# Editing a nanobody against a HIT domain-containing protein

The target was a HIT domain-containing protein from Streptosporangiales: MIADCFLCRSAAGADDIPWTDRPLWLDPRCGVVLPGMGGLSPGYLLLAPIRHVHSLRTAVASDRSERDFREFVAEVLDFLVRRHGDLTYWEHGGASTENLLPRSACIDHAHLHIVPGFHDLPRPPACQSFPDLASALSDNPEDGAPYLLLGHHKGPCHVGADIGRSQYYRREWAKILGKPDHWDYLVTEDGTNTMRTIDSFFPHRA

The starting binder was this nanobody, numbered sequentially along its chain: EVQLVESGGGLVQAGGSLRLSCVASGILSSSNMIAWYRQPPGNERDWVATITSKYTWYADSVKGRFTVSRDNAKNTLYLQMNSLEPEDTATYYCWDIIKEIWGQGTLVTVSS

This is the structural model for those sequences.
Amino acid sequence: MIADCFLCRSAAGADDIPWTDRPLWLDPRCGVVLPGMGGLSPGYLLLAPIRHVHSLRTAVASDRSERDFREFVAEVLDFLVRRHGDLTYWEHGGASTENLLPRSACIDHAHLHIVPGFHDLPRPPACQSFPDLASALSDNPEDGAPYLLLGHHKGPCHVGADIGRSQYYRREWAKILGKPDHWDYLVTEDGTNTMRTIDSFFPHRA
Amino acid sequence: EVQLVESGGGLVQAGGSLRLSCVASGILSSSNMIAWYRQPPGNERDWVATITSKYTWYADSVKGRFTVSRDNAKNTLYLQMNSLEPEDTATYYCWDIIKEIWGQGTLVTVSS
């Protein structure tokens, strides 16, 4: 565990984590799901492996857990689809300098961003397409190059080279929301979206 | 297949306490998320509390009065209810959030 990594601390169940980083779903063999600070919209979630690795492809390739990490990811996505219909997800895979959060030094713990519904974000340039997320994560080129990943649960997953722009898909999502400056974690959030995310995860009515 | 069985309901006077149990048949994994819901007479089921690993989540109406806990060795989830009010009268259910499996419920009646 890396002591300053907010994803490591959440995965470990540390006592002094912010309420935004408390796990909504924790499988200590595989991974964790949490809202995280700076959720741009209701239902915005982070999915991370327990291990501090630098990409989800690395998490799959080096998986020694008793439970296959891809099965955990599939279970989480199926759960979310039952609540939201479709999902849009992305990853900025590989080492990154994009973390602007004042309280966290961890910018390189792999995580998937997940938002409810189908949203037409720009595909990574020169991307390779895969039929699903599990297939995309299983393709692990030995060079370890950074990548952009974008997909939909009811559609293909696209992986292309990192274009060198920090938080690229978070910026694109902020534009779709009509809030183009809100991608920056230094912009103050009042926690309303995080509360709505928690409420949608634990439905008030059955 | 998992089955959930609630117990511990009954009649209690306002201001009193009651402890509900939810026993799961089968093997609970650490990824099983179990929640308490309640259905007041003539109303929809409302969320009460959830336990996810060591973290607990509560509806505002029960914060400070209700405590959820888990005994993995017994495959049992507990709901400790203190300072009960007549508005807490409901059938209480446990629910496997991921598998969407409900228990049969246990009735709690809080008399004035």

All structures and changes in binding described here were computed, not measured.

## Step 1: Tyr55Lys

In the binder's CDR2, Tyr55 lay against the target's Gly13, Ile17, Arg22 and Pro23 and hydrogen-bonded to the backbone of Ala14. With lysine there, the design ranked lower than the start and could not be placed reliably on the target. A flexible, charged chain was probably a poor substitute for a broad ring among these loop residues.

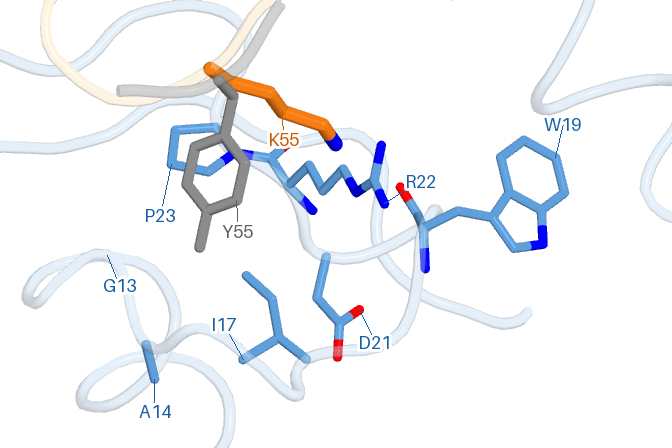
Tyr55Lys overlaid on the earlier pose near target Gly13, Ile17, Arg22 and Pro23, with the old side chain gray, the new one orange and target residues blue. In every panel, a dashed line is a polar contact in that particular model; some don't hold up in repeat predictions, and the text doesn't count them.

## Step 2: Glu100Gln

The binder's Glu100, in CDR3, formed salt bridges with Arg82 and Arg83 on a target helix. Glutamine, similar in shape but neutral, ranked lower, and its binding arrangement was uncertain. Losing the charge may have contributed, although this comparison alone could not establish that the salt bridges were required.

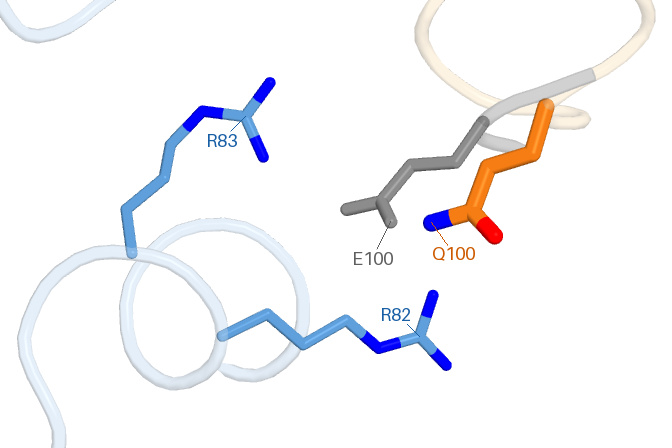
Glu100Gln beside target Arg82 and Arg83.

## Step 3: Tyr55Gly

This edit removed the binder side chain that rested among the target's Gly13, Ile17, Arg22 and Pro23. The variant ranked lower, and no dependable model of the complex emerged. Glycine offers no ring to cover that surface and also loosens the backbone, either of which could have been costly.

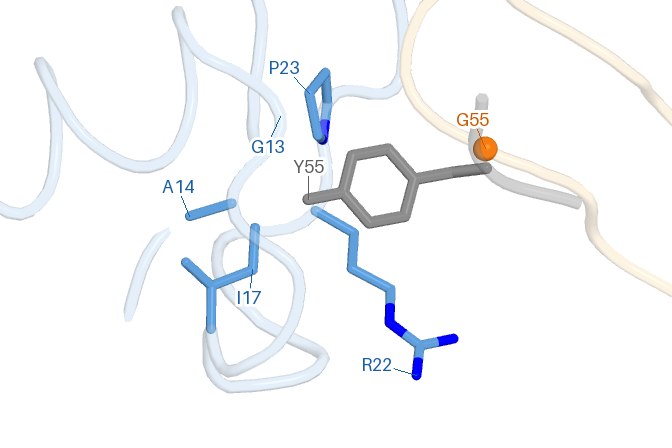
Tyr55Gly superimposed on the earlier pose, with target Gly13, Ala14, Ile17, Arg22 and Pro23.

## Step 4: Ile98Leu

Ile98 in CDR3 touched the target's Trp25, Glu75 and Phe79, while its backbone hydrogen-bonded to Arg82. Leucine ranked lower and left the binder's placement in doubt. The two residues are equally large and similarly hydrophobic, so the position of the branch, closer to the backbone in isoleucine, probably mattered.

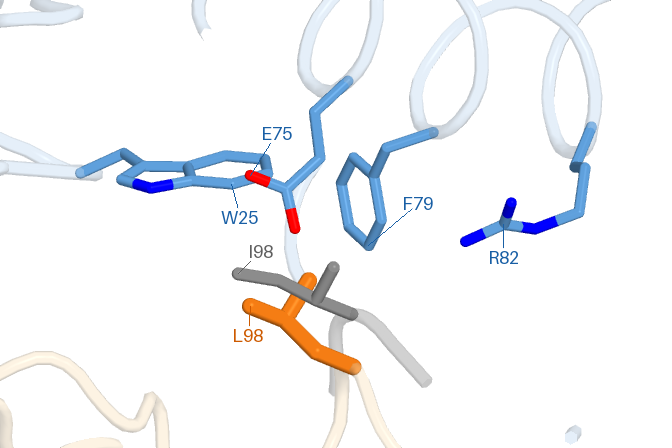
Ile98Leu among target Trp25, Glu75, Phe79 and Arg82.

## Step 5: Glu100Leu

A hydrophobic side chain replaced the binder glutamate that paired with the target's Arg82 and Arg83. The design ranked higher and became the best design so far.

Leu100 only grazed Arg82. The binder's Thr52 also lost its hydrogen bond to the target's Pro23 backbone, and both Thr52 and Ile97 lost contact with target Phe202. These losses did not explain the gain, but the salt bridges were evidently dispensable in this setting.

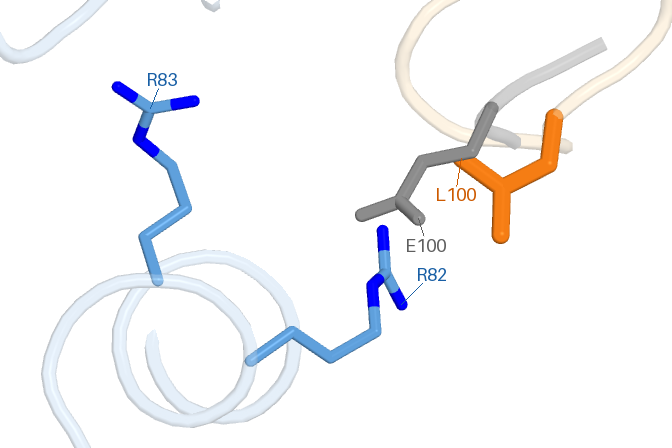
Glu100Leu next to target Arg82 and Arg83.

## Step 6: Met33Pro

Met33 in CDR1 rested against the target's Trp25 and Phe201. Proline ranked higher and was carried forward alongside Leu100.

Pro33 kept the Trp25 contact and met Phe202 instead of Phe201. The binder's Ser31 gained a backbone-to-backbone hydrogen bond with target Leu26, and its Asp46 gained a salt bridge with target Arg205, though a few other contacts disappeared. Proline's compact ring may have suited the aromatic surface while steadying CDR1.

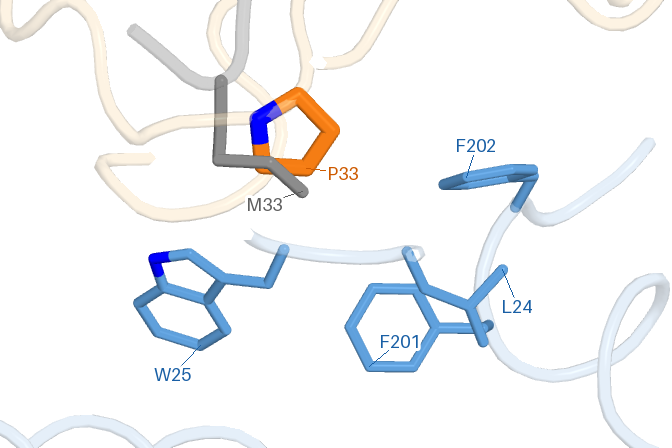
Met33Pro with target Leu24, Trp25, Phe201 and Phe202.

## Step 7: Tyr55Asn

The binder's Tyr55 still lay against the target's Ile17, Arg22 and Pro23, and now hydrogen-bonded to the backbones of both Gly13 and Ala14. Asparagine ranked far lower than the best design so far, with no trustworthy placement on the target. Although its amide can form hydrogen bonds, it probably lacked the ring's reach and surface.

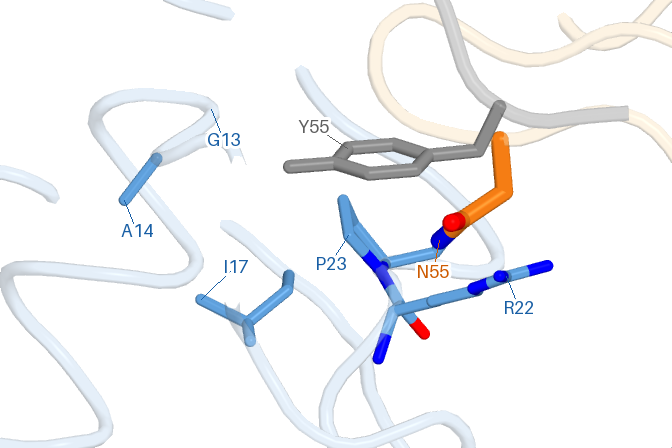
Tyr55Asn laid onto the earlier pose beside target Gly13, Ala14, Ile17, Arg22 and Pro23.

## Step 8: Ser31Ala/Leu100Glu

Ser31 in CDR1 touched the target's Asp27 and shared a backbone hydrogen bond with Leu26, while Leu100 in CDR3 only brushed target Arg82. With both edited, the design ranked far higher, and Ala31 and Glu100 joined Pro33 in the best design so far.

Ala31 kept the Asp27 contact without the hydrogen bond, and Glu100 restored a salt bridge to Arg82. Charge pairing may have helped, but leucine had outranked glutamate in step 5, and neither edit was tested alone in this background. The credit therefore belonged to the pair.

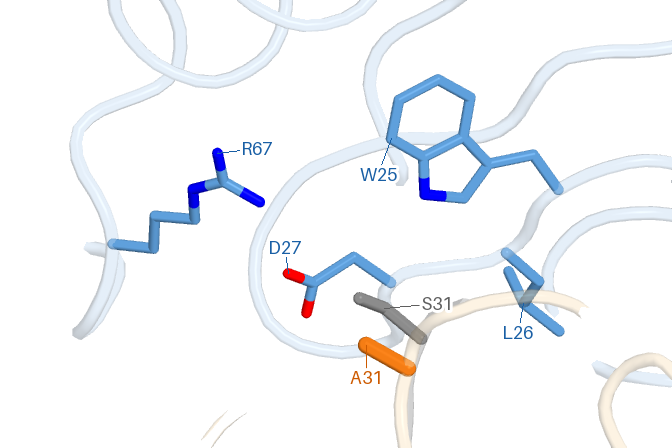
The Ser31Ala edit near target Trp25, Leu26, Asp27 and Arg67.

## Step 9: Trp57Tyr

Trp57 in CDR2 spanned the target's Arg22, Pro23, Leu24 and Phe202. Changing it to tyrosine produced a design that ranked lower. Tyr57 retained only Phe202, and the backbone of neighboring Thr56 lost its hydrogen bond to target Arg22. The smaller ring apparently could not bridge these separate stretches of the target chain.

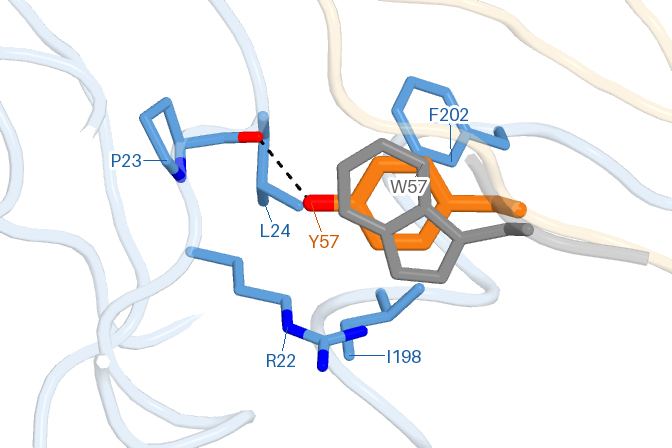
Trp57Tyr with target Arg22, Pro23, Leu24, Ile198 and Phe202.

## Step 10: Ile97Val

Ile97 in CDR3 sat against the target's Phe79 and Phe202. Valine, one carbon smaller, ranked higher and was kept.

Val97 held the same contacts, while the binder's Ile98 gained target Phe201 and its Glu100 added a salt bridge to target Arg83. Trimming the side chain may have let CDR3 settle more closely, so that the benefit appeared at neighboring positions.

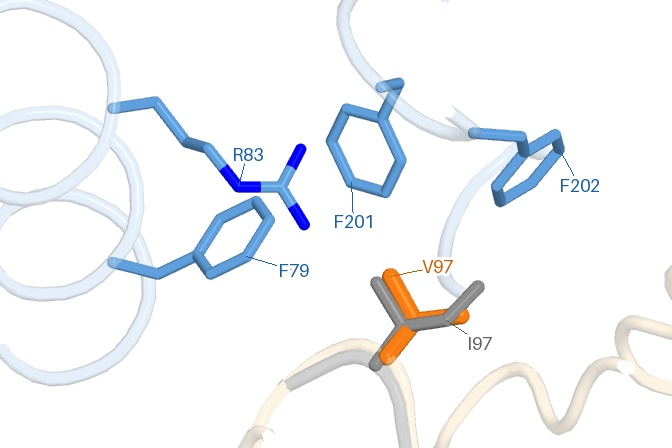
Ile97Val near target Phe79, Arg83, Phe201 and Phe202.

## Step 11: Val97Leu

The binder's new Val97, against target Phe79 and Phe202, was enlarged to leucine. This ranked far lower. Leu97 kept those contacts and reached target Phe201, but Ile98 lost Phe201 and Glu100 lost its salt bridge to Arg83, undoing the gains of step 10. The bulkier, differently branched side chain probably displaced its neighbors, so touching more of the target brought no net benefit.

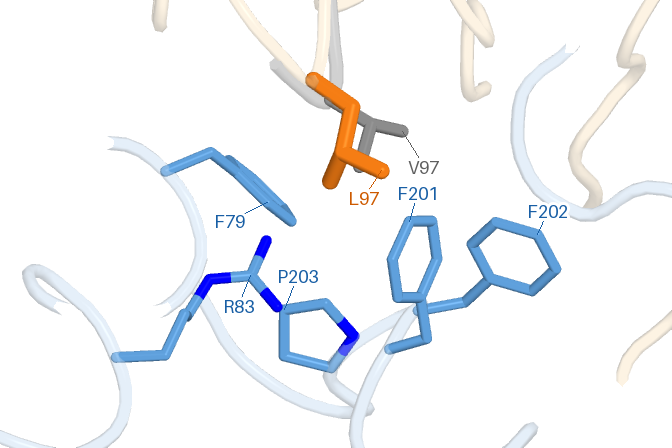
Val97Leu beside target Phe79, Arg83, Phe201, Phe202 and Pro203.

## Step 12: Thr52Arg

Thr52 in CDR2 nestled against Leu24 and Trp25 on a target strand and hydrogen-bonded to the Leu24 backbone. With arginine, the design ranked far lower.

Arg52 instead touched target Pro23 and bonded to its backbone. The binder also lost contacts from Ala31 to Asp27 and from Pro33 to Trp25, along with Tyr55's hydrogen bond to Gly13. The long side chain probably did not fit beside the strand and disturbed both CDR1 and CDR2.

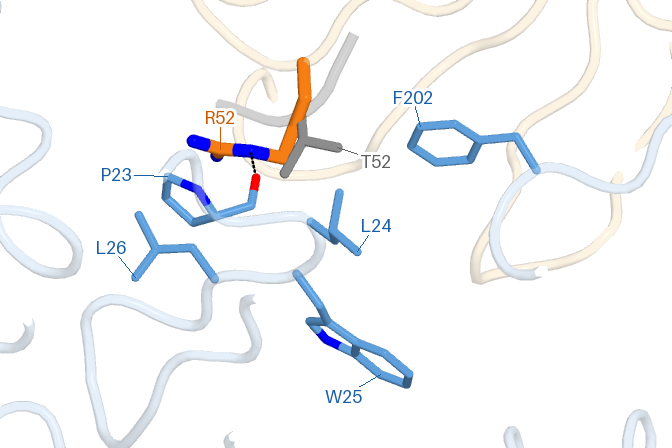
Thr52Arg along target Pro23, Leu24, Trp25 and Leu26.

## Step 13: Pro33Val/Lys54Arg

The binder's Pro33 touched target Trp25 and Phe202. Its Lys54, in CDR2, hydrogen-bonded to the target's Gly13 backbone and formed a salt bridge with Asp15. The double edit ranked far lower.

Arg54 preserved lysine's interactions, whereas Val33 lost Trp25. The binder's Val97 also lost Phe202, and Thr56 lost its bond to Arg22. This pattern cast suspicion on removing the proline, but the effects of the two edits could not be separated.

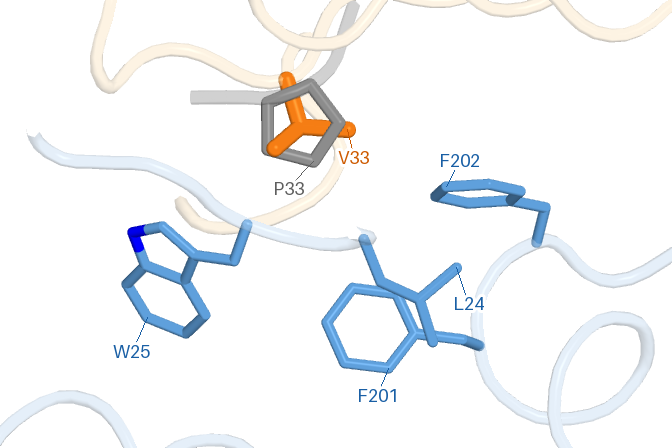
The Pro33Val edit with target Leu24, Trp25, Phe201 and Phe202.

## Step 14: Ser53Asn

Ser53 in CDR2 made only glancing contact with the target's Leu26. Asparagine ranked about the same, so serine stayed. Asn53 lay more fully against Leu26, while the binder's framework residue Glu44 lost its packing with target Arg205. The position seemed to tolerate a somewhat larger polar residue without profiting from it.

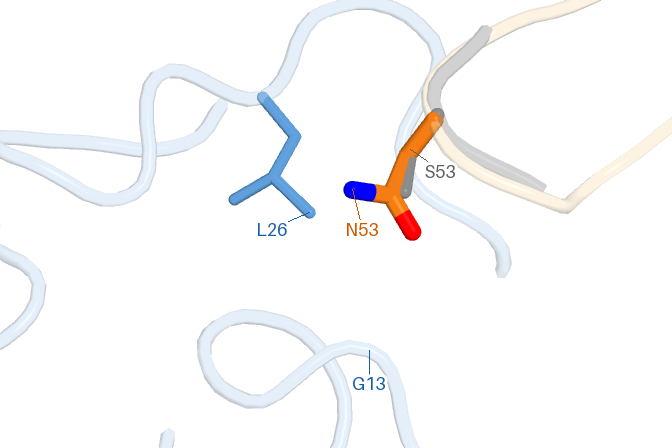
Ser53Asn near target Gly13 and Leu26.

## Step 15: Glu100Tyr

In the best design so far, Glu100 paired with the target's Arg82 and Arg83. Tyrosine in its place ranked far lower.

Tyr100 made no lasting contact with the target, and the binder's Thr56 and Trp57 lost their interactions with target Arg22. Since leucine had been accepted earlier, lost charge may not have been the whole explanation. The bulky ring may also have fitted poorly, or the salt bridges may have mattered more by this stage.

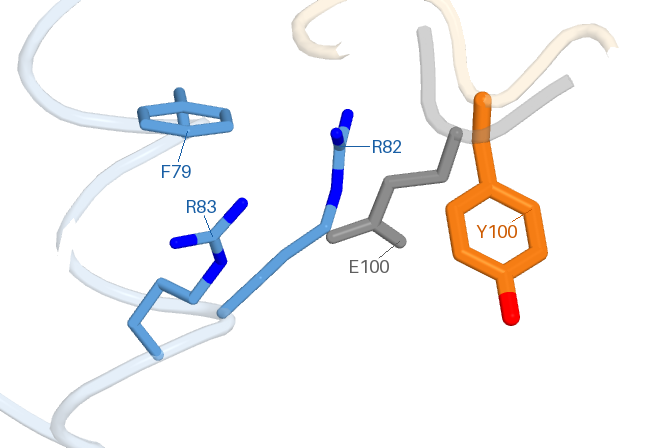
Glu100Tyr beside target Phe79, Arg82 and Arg83.

## Step 16: Ser53Gly

This edit removed the small binder side chain that skimmed target Leu26. The result ranked lower. Gly53 had no persistent target contact, although the binder's Ala31 gained a backbone hydrogen bond with Leu26. These small changes did not readily explain the drop; glycine may have made CDR2 too flexible.

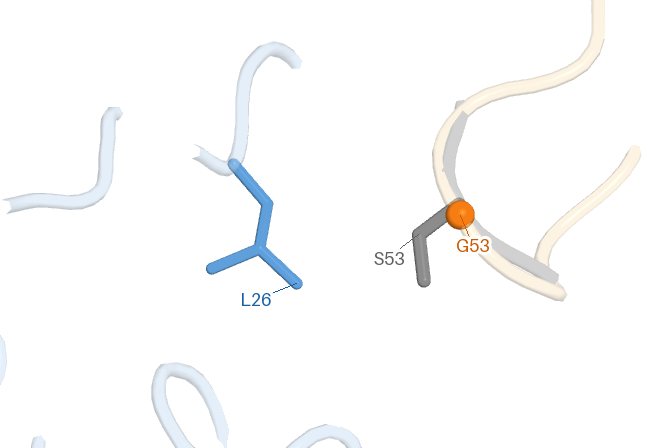
Ser53Gly next to target Leu26.

## Step 17: Glu100Lys

Lysine reversed the charge of the binder residue that formed salt bridges with target Arg82 and Arg83. The design ranked far lower, and its position on the target was unresolved. Repulsion between the lysine and the arginines was the likely cause.

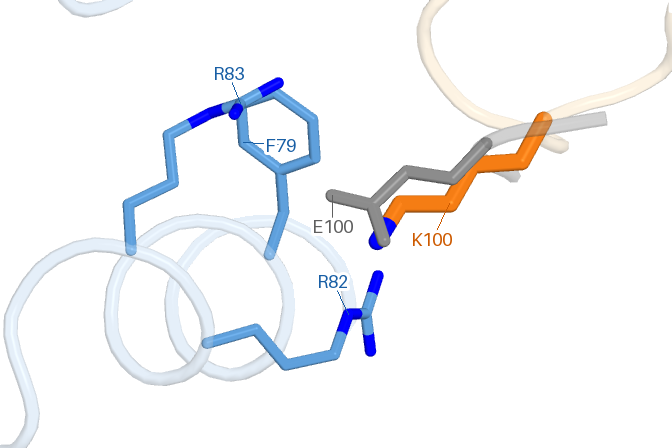
Glu100Lys with target Phe79, Arg82 and Arg83.

## Step 18: Tyr55Ser

The binder's Tyr55 covered the target's Gly13, Ile17, Arg22 and Pro23 and bonded to the Gly13 and Ala14 backbones. Serine ranked far lower.

Ser55 made only faint contact with Arg22 and Pro23. Nearby, the binder's Ser53 gained a hydrogen bond to the target's Leu26 backbone, but Thr52 lost its Leu24 bond and Trp25 contact. A hydroxyl on so short a side chain apparently could not replace one carried on an aromatic ring.

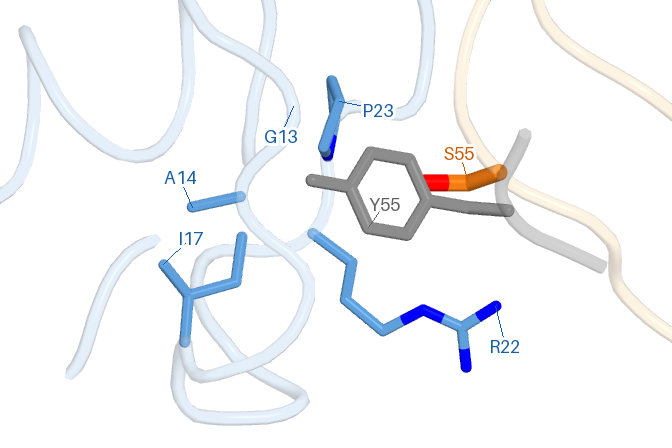
Tyr55Ser among target Gly13, Ala14, Ile17, Arg22 and Pro23.

## The final design and what the target favored

The best design overall came from step 10 and carried Ser31Ala/Met33Pro/Ile97Val, with position 100 back at its original glutamate. It ranked far higher than the start, and its interface was predicted with confidence.

Its sequence was: EVQLVESGGGLVQAGGSLRLSCVASGILSSANPIAWYRQPPGNERDWVATITSKYTWYADSVKGRFTVSRDNAKNTLYLQMNSLEPEDTATYYCWDVIKEIWGQGTLVTVSS

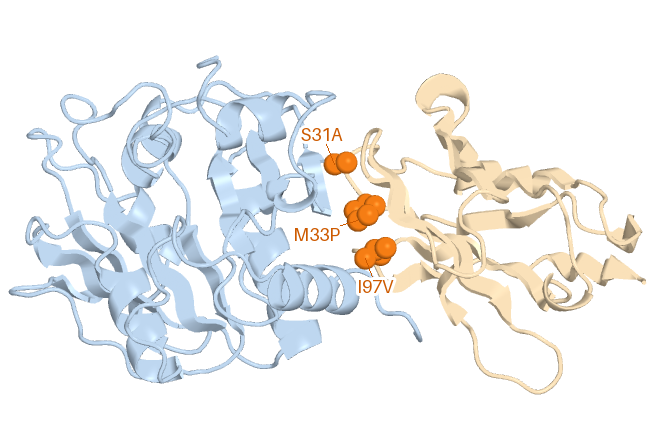
The whole final complex, with the target pale blue, the binder pale orange and the side chains that differ from the start as orange spheres.

In CDR2, the predictions favored large aromatics: Tyr55 against the target's loop residues from Gly13 to Pro23, and Trp57 reaching from Arg22 and Leu24 to Phe202. Beside the target's strand they preferred the short Thr52 to arginine, and serine or asparagine to glycine at binder position 53.

Against the target's aromatic patch of Trp25, Phe79, Phe201 and Phe202, they favored compact, precisely shaped hydrophobic residues: the binder's Pro33, Val97 and Ile98. Facing target Arg82 and Arg83, glutamate at binder position 100 suited the final design, although leucine had ranked higher in the starting background. Ala31 was supported only together with that glutamate.

The binder's Lys54 paired with target Asp15, and framework residues Tyr37, Glu44, Asp46, Trp47 and Trp102 held the target's tail from Pro203 to Ala206, but none of these was tested individually.

The predictions argued against replacing Tyr55 with a small or flexible residue, shrinking Trp57, placing leucine at 97 or 98, and offering the target's arginines glutamine, tyrosine or, above all, a positive charge at binder position 100.